# Mutating a helical minibinder against a bacterial DUF2155 domain-containing protein

The surface that the binder covered on this bacterial DUF2155 domain-containing protein was made of several strands and their neighboring loops. The strands presented aromatic rings, a methionine and backbone groups available for hydrogen bonding, while the loops added a mixture of polar, charged and nonpolar side chains.

Target sequence: MVHQVISVSFLASVLSACQERTEKPHDKLQPSTSHRTTKEKTVIVPPDVIRRWKAVRIAVIDKTRGTENIYVVPIGATFPVPSSALSITVEAFLPAFTMEGATITTSSNELVNPGAKVRISEHGSTVFQGWLFSKFPNTHAVTNPKYGFSLIGVVPASR

Starting sequence of the 63-residue binder: MSEILREARRIEEAIEAGDIAEARRLFAEFVEKHEGTQDPKDPDHQEAFLLIQFYEMKLEAAQ

Predicted starting complex, target first:
Amino acid sequence: MVHQVISVSFLASVLSACQERTEKPHDKLQPSTSHRTTKEKTVIVPPDVIRRWKAVRIAVIDKTRGTENIYVVPIGATFPVPSSALSITVEAFLPAFTMEGATITTSSNELVNPGAKVRISEHGSTVFQGWLFSKFPNTHAVTNPKYGFSLIGVVPASR
Amino acid sequence: MSEILREARRIEEAIEAGDIAEARRLFAEFVEKHEGTQDPKDPDHQEAFLLIQFYEMKLEAAQ
Repeated sequence: MVHQVISVSFLASVLSACQERTEKPHDKLQPSTSHRTTKEKTVIVPPDVIRRWKAVRIAVIDKTRGTENIYVVPIGATFPVPSSALSITVEAFLPAFTMEGATITTSSNELVNPGAKVRISEHGSTVFQGWLFSKFPNTHAVTNPKYGFSLIGVVPASR
Repeated sequence: MSEILREARRIEEAIEAGDIAEARRLFAEFVEKHEGTQDPKDPDHQEAFLLIQFYEMKLEAAQ
């Protein structure tokens, strides 16, 4: 399993005028064992998604108190959850989440598989970094002994 | 690279091979071993758990 690599820096290939080299043949691959580090996938949010959707609705369940509260969080904003040490940052929203190789994007601007990328901290320490999907609210990646988090809606921008 | 990421990708391989029963078995094993242990600062954990969410969505759609 190899990263595409490539950032392979196309650049490595260019520049010194006196050490010019133009090697382009690919590696394959990387397919293989070339030294790979894990790297984050690239999230691409088309401009028309940004224009259409302004905020998400996130339910926060406090398992200790047995309460559920719903908050409207602007996309791109950090929201301190009242009466708690939690903060929720909504980094991106995709109405029709899809993943293609190293790229995460949306297949349309319709709410086919809404997903929000969030970072959640408690007392300033990240306790969750990942995605919430409104149609799949119980994925096993989103577990915390004290809290539950769900994406339950999205708020369109006014015209 | 790391063991958790290789385990997650084996689920992908089973799905791509059309072996949904094996994919569900591997998914259940992954969850039993790793649920609750995610380190949000470890990139391999972040990628592995994102892959698992995506595969969980695919497995639910396959019904």

At the start, binder helix 3 lay across target F97, M99, W131 and F133, while helix 2 and the following loop reached the region around target H140. All structures and outcomes here were computed, with a model's assessment of the interface standing in for experiment. Each trial was compared with the parent sequence, the best design up to that point, and its mutations were kept only if predicted binding improved.

## Trial 1: M57Q

M57Q, in helix 3, improved predicted binding and entered the parent sequence. Methionine had rested against target F97, F133 and F136. Glutamine kept the F136 contact and formed a hydrogen bond to target N113, suggesting that an amide suited this boundary between aromatic and polar surface. The binder also shifted, gaining a hydrogen bond from its E35 to target H140 and losing contacts with target T38 and T139, so the cause may not have been purely local.

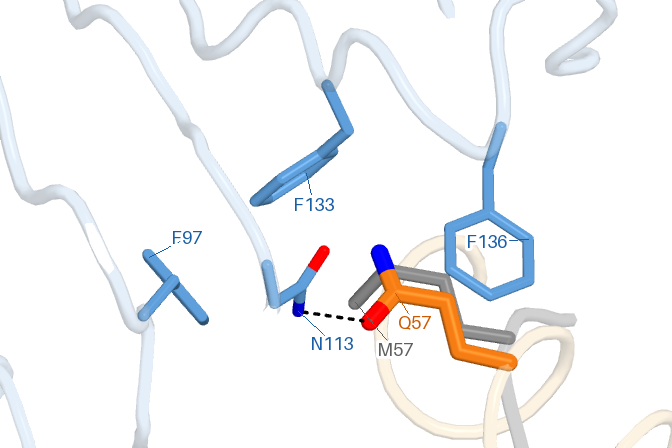
M57Q beside target F97, N113, F133 and F136, with the old side chain in gray, the new one in orange and target residues in blue. Throughout, dashed lines are the polar contacts of just the one model drawn; the text counts only contacts that most of the models share.

## Trial 2: F54K

F54K, also in helix 3, greatly reduced predicted binding. The phenylalanine had packed against target F97 and M99, and the variant could not be placed reliably on the target. Lysine probably fitted poorly because this nonpolar patch offered nothing to compensate for burying a charge.

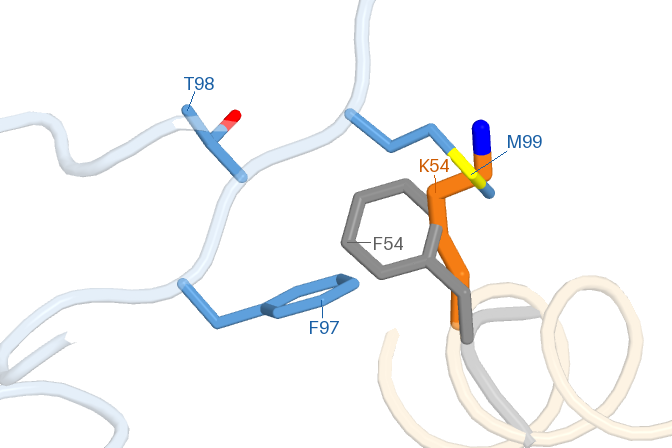
F54K laid onto the parent pose, near target F97, T98 and M99.

## Trial 3: Q53T

With Q53T in helix 3, predicted binding fell sharply. Glutamine had hydrogen-bonded to the backbone of target W131 while touching F133, T139 and A141. No dependable pose emerged with threonine, whose short, branched side chain was probably unable to reach that backbone.

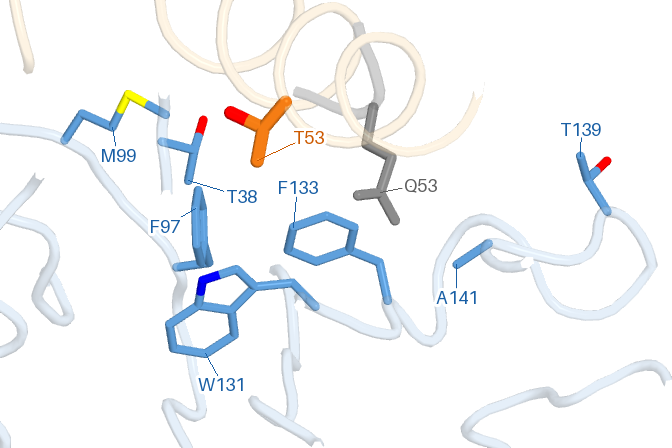
Q53T among target residues including W131, F133, T139 and A141.

## Trial 4: K41L + L51A

The pair K41L + L51A reduced predicted binding. Binder K41, in the loop before helix 3, had hydrogen-bonded to target S125 and touched T126, while binder L51 in the helix had contacted target M99. The variant's placement was uncertain. Either the loss of a hydrogen-bond donor or the trimming of a nonpolar side chain could have been responsible.

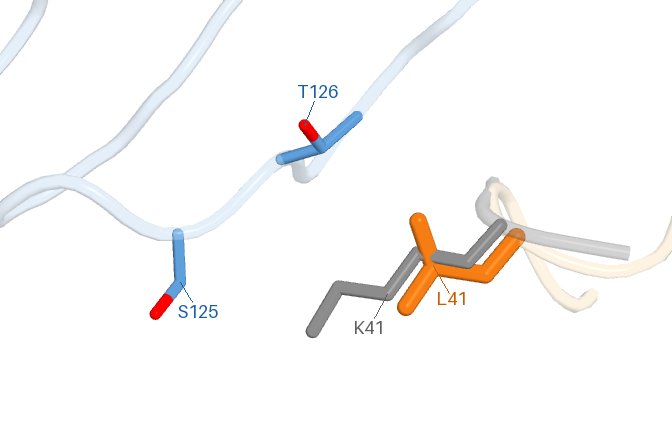
Binder K41L next to target S125 and T126.

## Trial 5: F49E

The helix 3 mutation F49E was expected to hurt binding severely. The ring had lain against target H140 and A141, and without it no convincing complex was predicted. Glutamate presumably gave up that packing while bringing a charge into a partly sheltered site.

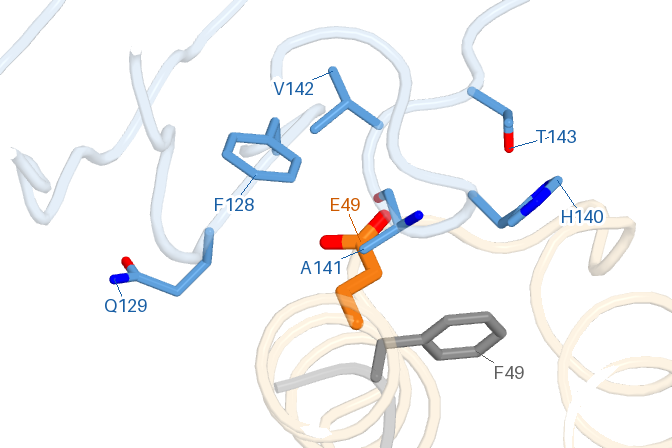
F49E superimposed on the parent pose, with target F128, Q129 and H140 through T143.

## Trial 6: V31S + K41H + Q46E

Together, V31S + K41H + Q46E caused a large drop in predicted binding. In the parent sequence, V31 of helix 2 had touched target H140, loop residue K41 had engaged target S125 and T126, and Q46 of helix 3 had met target Q129. Packing, hydrogen-bonding reach and charge all changed at once, and there was no reliable structure to separate their effects.

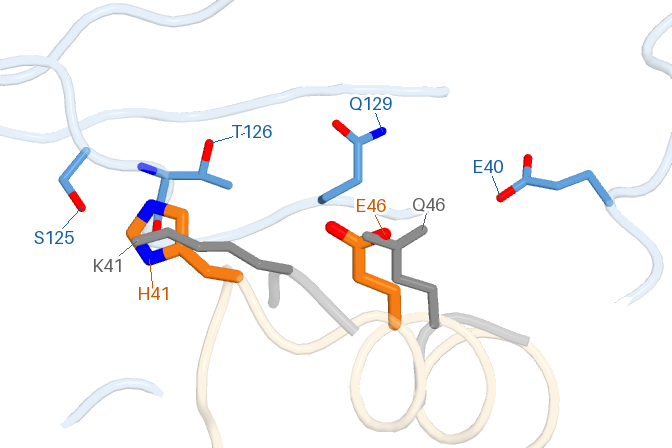
Binder Q46E and K41H laid onto the parent pose, near target E40, S125, T126 and Q129.

## Trial 7: F54Y + Q57T

Predicted binding was reduced by F54Y + Q57T in helix 3, and the pose became uncertain. Tyrosine added a hydroxyl to the ring that had faced target F97 and M99, while threonine shortened the side chain that had reached target N113 and F136. A poorly accommodated hydroxyl and a lost hydrogen bond were both plausible costs.

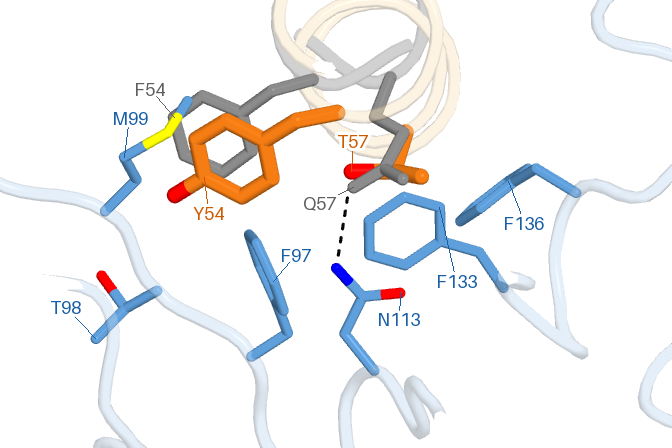
F54Y and Q57T with target residues including F97, M99, N113 and F136.

## Trial 8: E35T

E35T, in the loop after helix 2, strongly reduced predicted binding. Glutamate had hydrogen-bonded to target H140 and packed against both H140 and T143. The variant had no well-defined position on the target, perhaps because threonine lacked the length and charge to engage this loop.

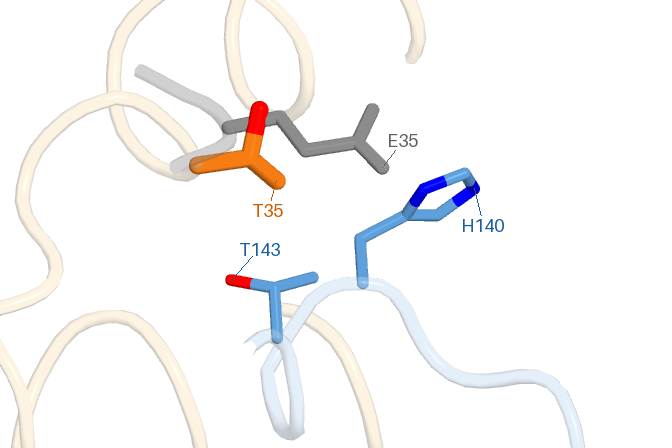
E35T overlaid on the parent pose beside target H140 and T143.

## Trial 9: P40I + E47K + E56R

The combination P40I + E47K + E56R was expected to hurt binding greatly. Binder loop residue P40 had sat on target T126, V127 and F128. In helix 3, E47 had formed a salt bridge with target K41, and E56 had grazed target N138 and H140. The variant gave no trustworthy pose, which could have reflected the loss of a rigid proline, either charge reversal, or their sum.

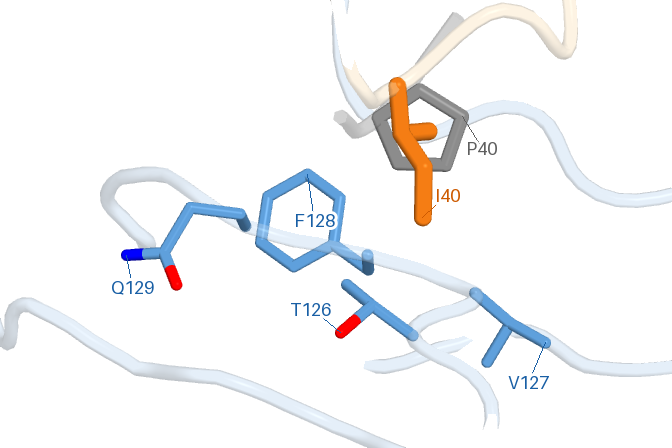
P40I laid onto the parent pose along target T126 through Q129.

## Trial 10: K41T + Q53L + F54M

Predicted binding dropped steeply with K41T + Q53L + F54M, leaving the complex poorly defined. Leucine could not reproduce the side-chain hydrogen bond from binder Q53 to the target W131 backbone, a likely cost given trial 3. However, threonine also replaced the lysine that had reached target S125, and methionine replaced the ring on target F97 and M99, so blame could not be assigned.

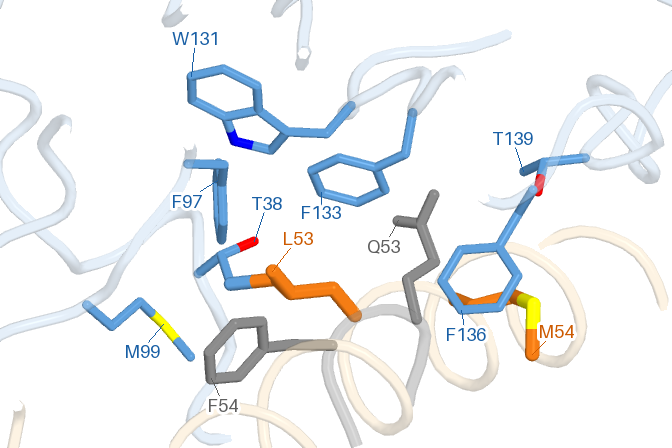
Q53L and F54M near target residues including F97, M99, W131 and F133.

## Trial 11: E47K

On its own, E47K greatly reduced predicted binding. It replaced the helix 3 salt-bridge partner of target K41 with a like charge. Repulsion was a reasonable inference, although no reliable pose was available to show it. This mutation alone could have accounted for trial 9, without clearing the other two.

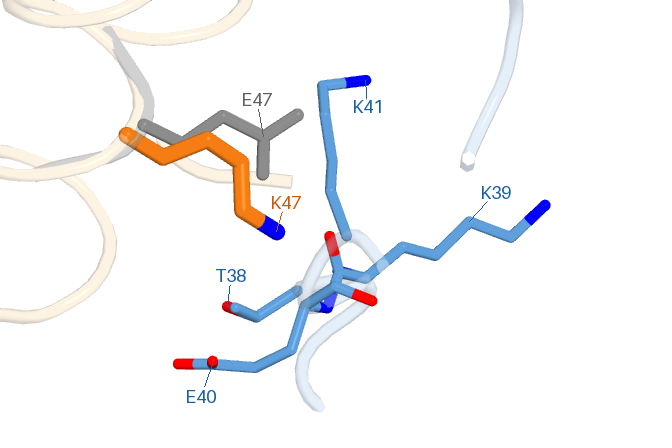
E47K superimposed on the parent pose, facing target T38 through K41.

## Trial 12: Q38Y

The loop mutation Q38Y was expected to help binding and was carried forward. Glutamine had hydrogen-bonded to target T143 and the H140 backbone. Tyrosine instead bonded to the backbone of target Q129 and packed against V142. Its rigid ring and terminal hydroxyl apparently outweighed both the old bonds and the contacts that binder E35 lost with target H140.

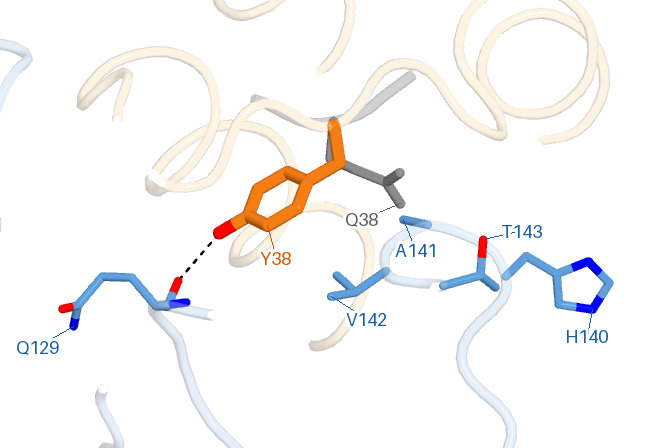
Q38Y with target Q129 and H140 through T143.

## Trial 13: Y38R + F49W

Y38R + F49W lowered predicted binding. Arginine exchanged the tyrosine's contacts with target Q129 and V142 for hydrogen bonds to the backbone of target H140 and A141, plus packing on A141. At binder position 49, tryptophan touched target H140 where phenylalanine had touched A141. Losing the link to the strand may have mattered, as may the larger ring.

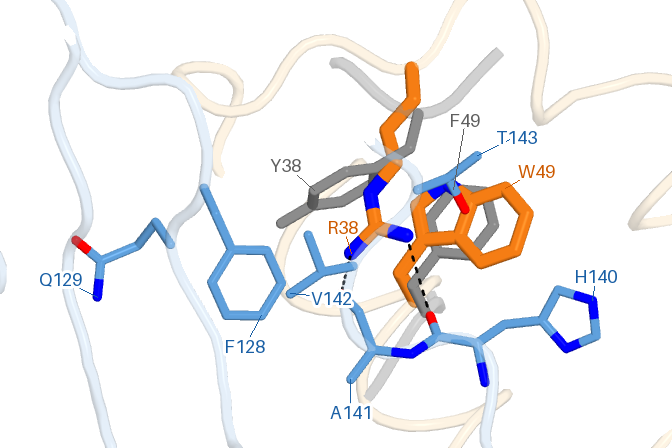
Y38R and F49W beside target F128, Q129 and H140 through T143.

## Trial 14: E47I + I52L + Q57F

The helix 3 mutations E47I + I52L + Q57F reduced predicted binding by a wide margin. In the current parent sequence, E47 had packed against target K41, I52 had only brushed target A141, and Q57 had engaged target N113 and F136. The variant could not be positioned with confidence. Removing the charge at 47 or the amide at 57 seemed likelier causes than the conservative change at 52.

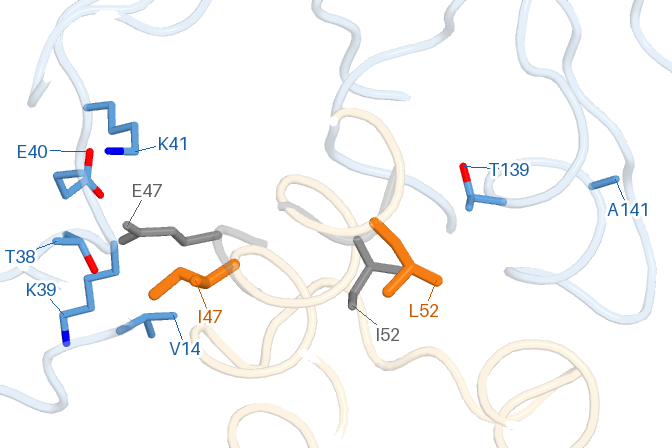
E47I and I52L with target residues including T38, K41, T139 and A141.

## Trial 15: L50T

L50T, in helix 3, was expected to hurt binding. Leucine had spanned target M99, W131 and F133, whereas threonine touched only W131, and the binder shifted. In this parent sequence, the smaller, more polar side chain probably left the nonpolar patch less well covered.

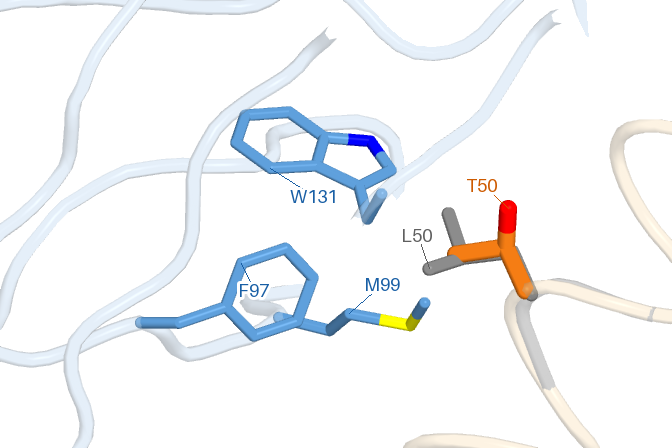
L50T near target F97, M99 and W131, with the old binder laid onto the new pose.

## Trial 16: K41H + E47Y + F49L

A large loss of predicted binding followed K41H + E47Y + F49L. The original binder residues had contacted target S125 and T126, target K41, and target A141, respectively, and no credible pose remained to show the new ones. The result resembled earlier losses of the acid at 47 and the ring at 49, but isolated neither.

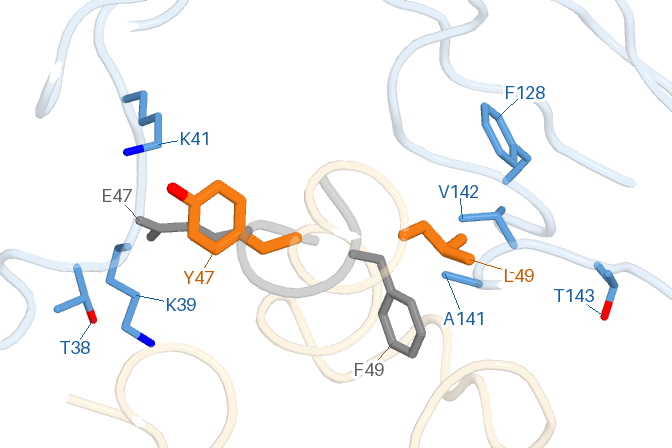
F49L and E47Y overlaid on the parent pose, near target residues including K41, F128 and A141.

## Trial 17: I11V + K41Q + F54W

I11V + K41Q + F54W improved predicted binding, and all three joined the parent sequence. Position 11 in helix 1 made no steady target contact before or after. Binder Q41 only skimmed target S125 and T126, where lysine had formed a hydrogen bond to S125. Tryptophan retained the packing on target F97, T98 and M99, while binder L50 lost target F133 and binder L51 lost target M99. The broader ring may have covered its patch better, but the contacts did not explain the gain.

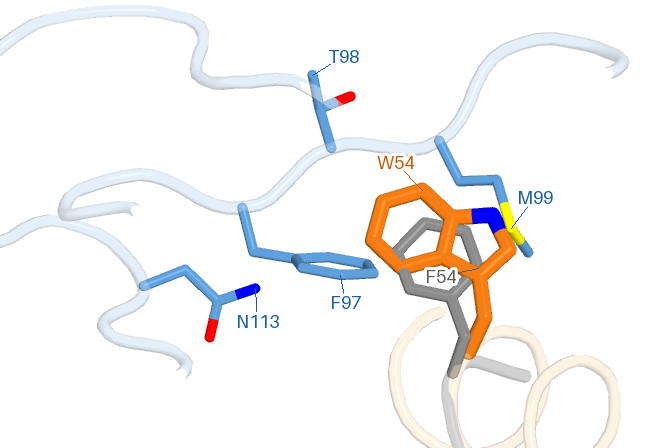
F54W with target F97, T98, M99 and N113.

## Trial 18: F27H + L50T

Predicted binding improved with F27H + L50T, and both were kept. F27 in helix 2 had lightly touched target H140, and histidine made no steady contact. Threonine at 50 again kept target W131 and gave up M99, but now binder L51 regained M99, and E12 in helix 1 formed a salt bridge with target K41. These contacts may have offset the smaller side chain. The contrast with trial 15 could have come from F27H, the mutations of trial 17, or both.

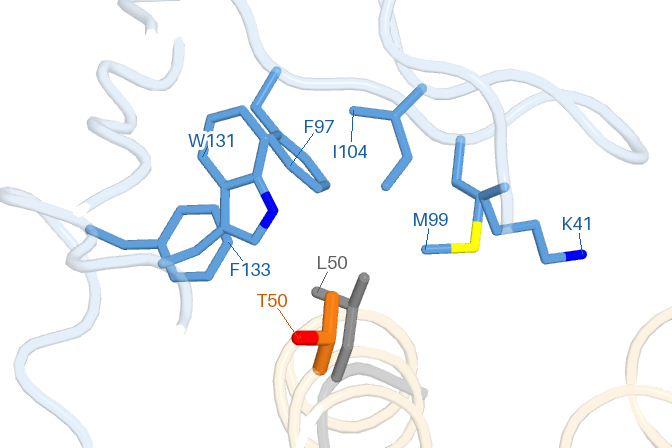
L50T with target K41, F97, M99, I104, W131 and F133.

## Trial 19: R6P + Q46L + Y55I

R6P + Q46L + Y55I sharply reduced predicted binding, and the binder adopted a different pose. In helix 3, position 46 left target Q129 for marginal contact with V112 and N113, and position 55 lost its faint contact with target M99. Position 6 had no steady target contact in either design, although proline could have disturbed helix 1. No single cause was established.

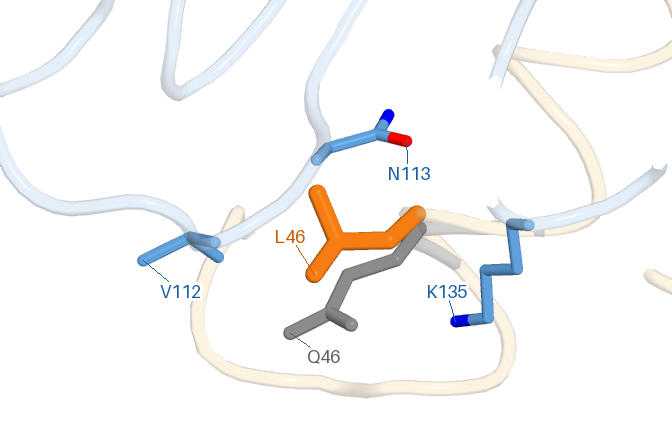
Q46L near target V112, N113 and K135, with the old binder laid onto the new pose.

## The resulting design

The best design came from trial 18. It carried I11V + F27H + Q38Y + K41Q + L50T + F54W + M57Q, with a confidently modelled interface and predicted binding far better than at the start.

Final sequence: MSEILREARRVEEAIEAGDIAEARRLHAEFVEKHEGTYDPQDPDHQEAFTLIQWYEQKLEAAQ

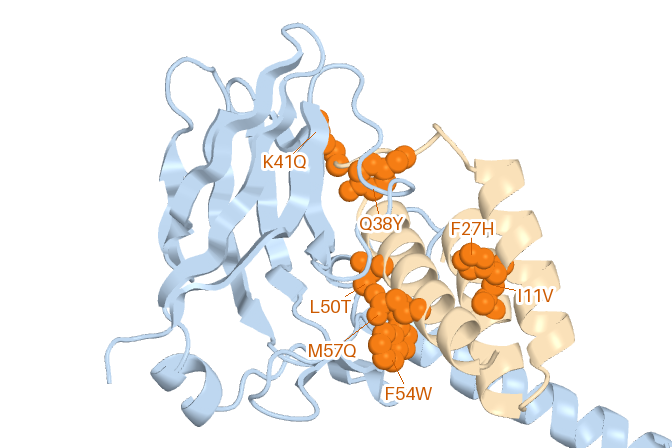
The final complex, with the target in pale blue, the binder in pale orange and side chains that differ from the start as orange spheres.

## What the target wants from a binder

The predictions favored nonpolar packing bordered by well-placed hydrogen bonds. Phenylalanine or tryptophan at binder position 54 covered target F97 and M99, assisted by binder L51, while binder F49 covered target A141 and binder P40 rested on target T126 through F128. Position 50 contacted target W131, and the choice between leucine and threonine depended on the surrounding sequence.

The favored hydrogen-bonding side chains were long: glutamine at binder 53 for the target W131 backbone, glutamine at 57 for target N113, and tyrosine at 38 for the target Q129 backbone. Glutamate was preferred over the alternatives tried at binder 35 and 47, although E12 supplied the salt bridge to target K41 in the final model.

The predictions most clearly disfavored lysine at binder 54, glutamate at 49, a positive charge at 47, and shortening 35 or 53 to threonine. Mutations seen only in combination remained unresolved, and even a verdict on a single mutation could change with the rest of the sequence.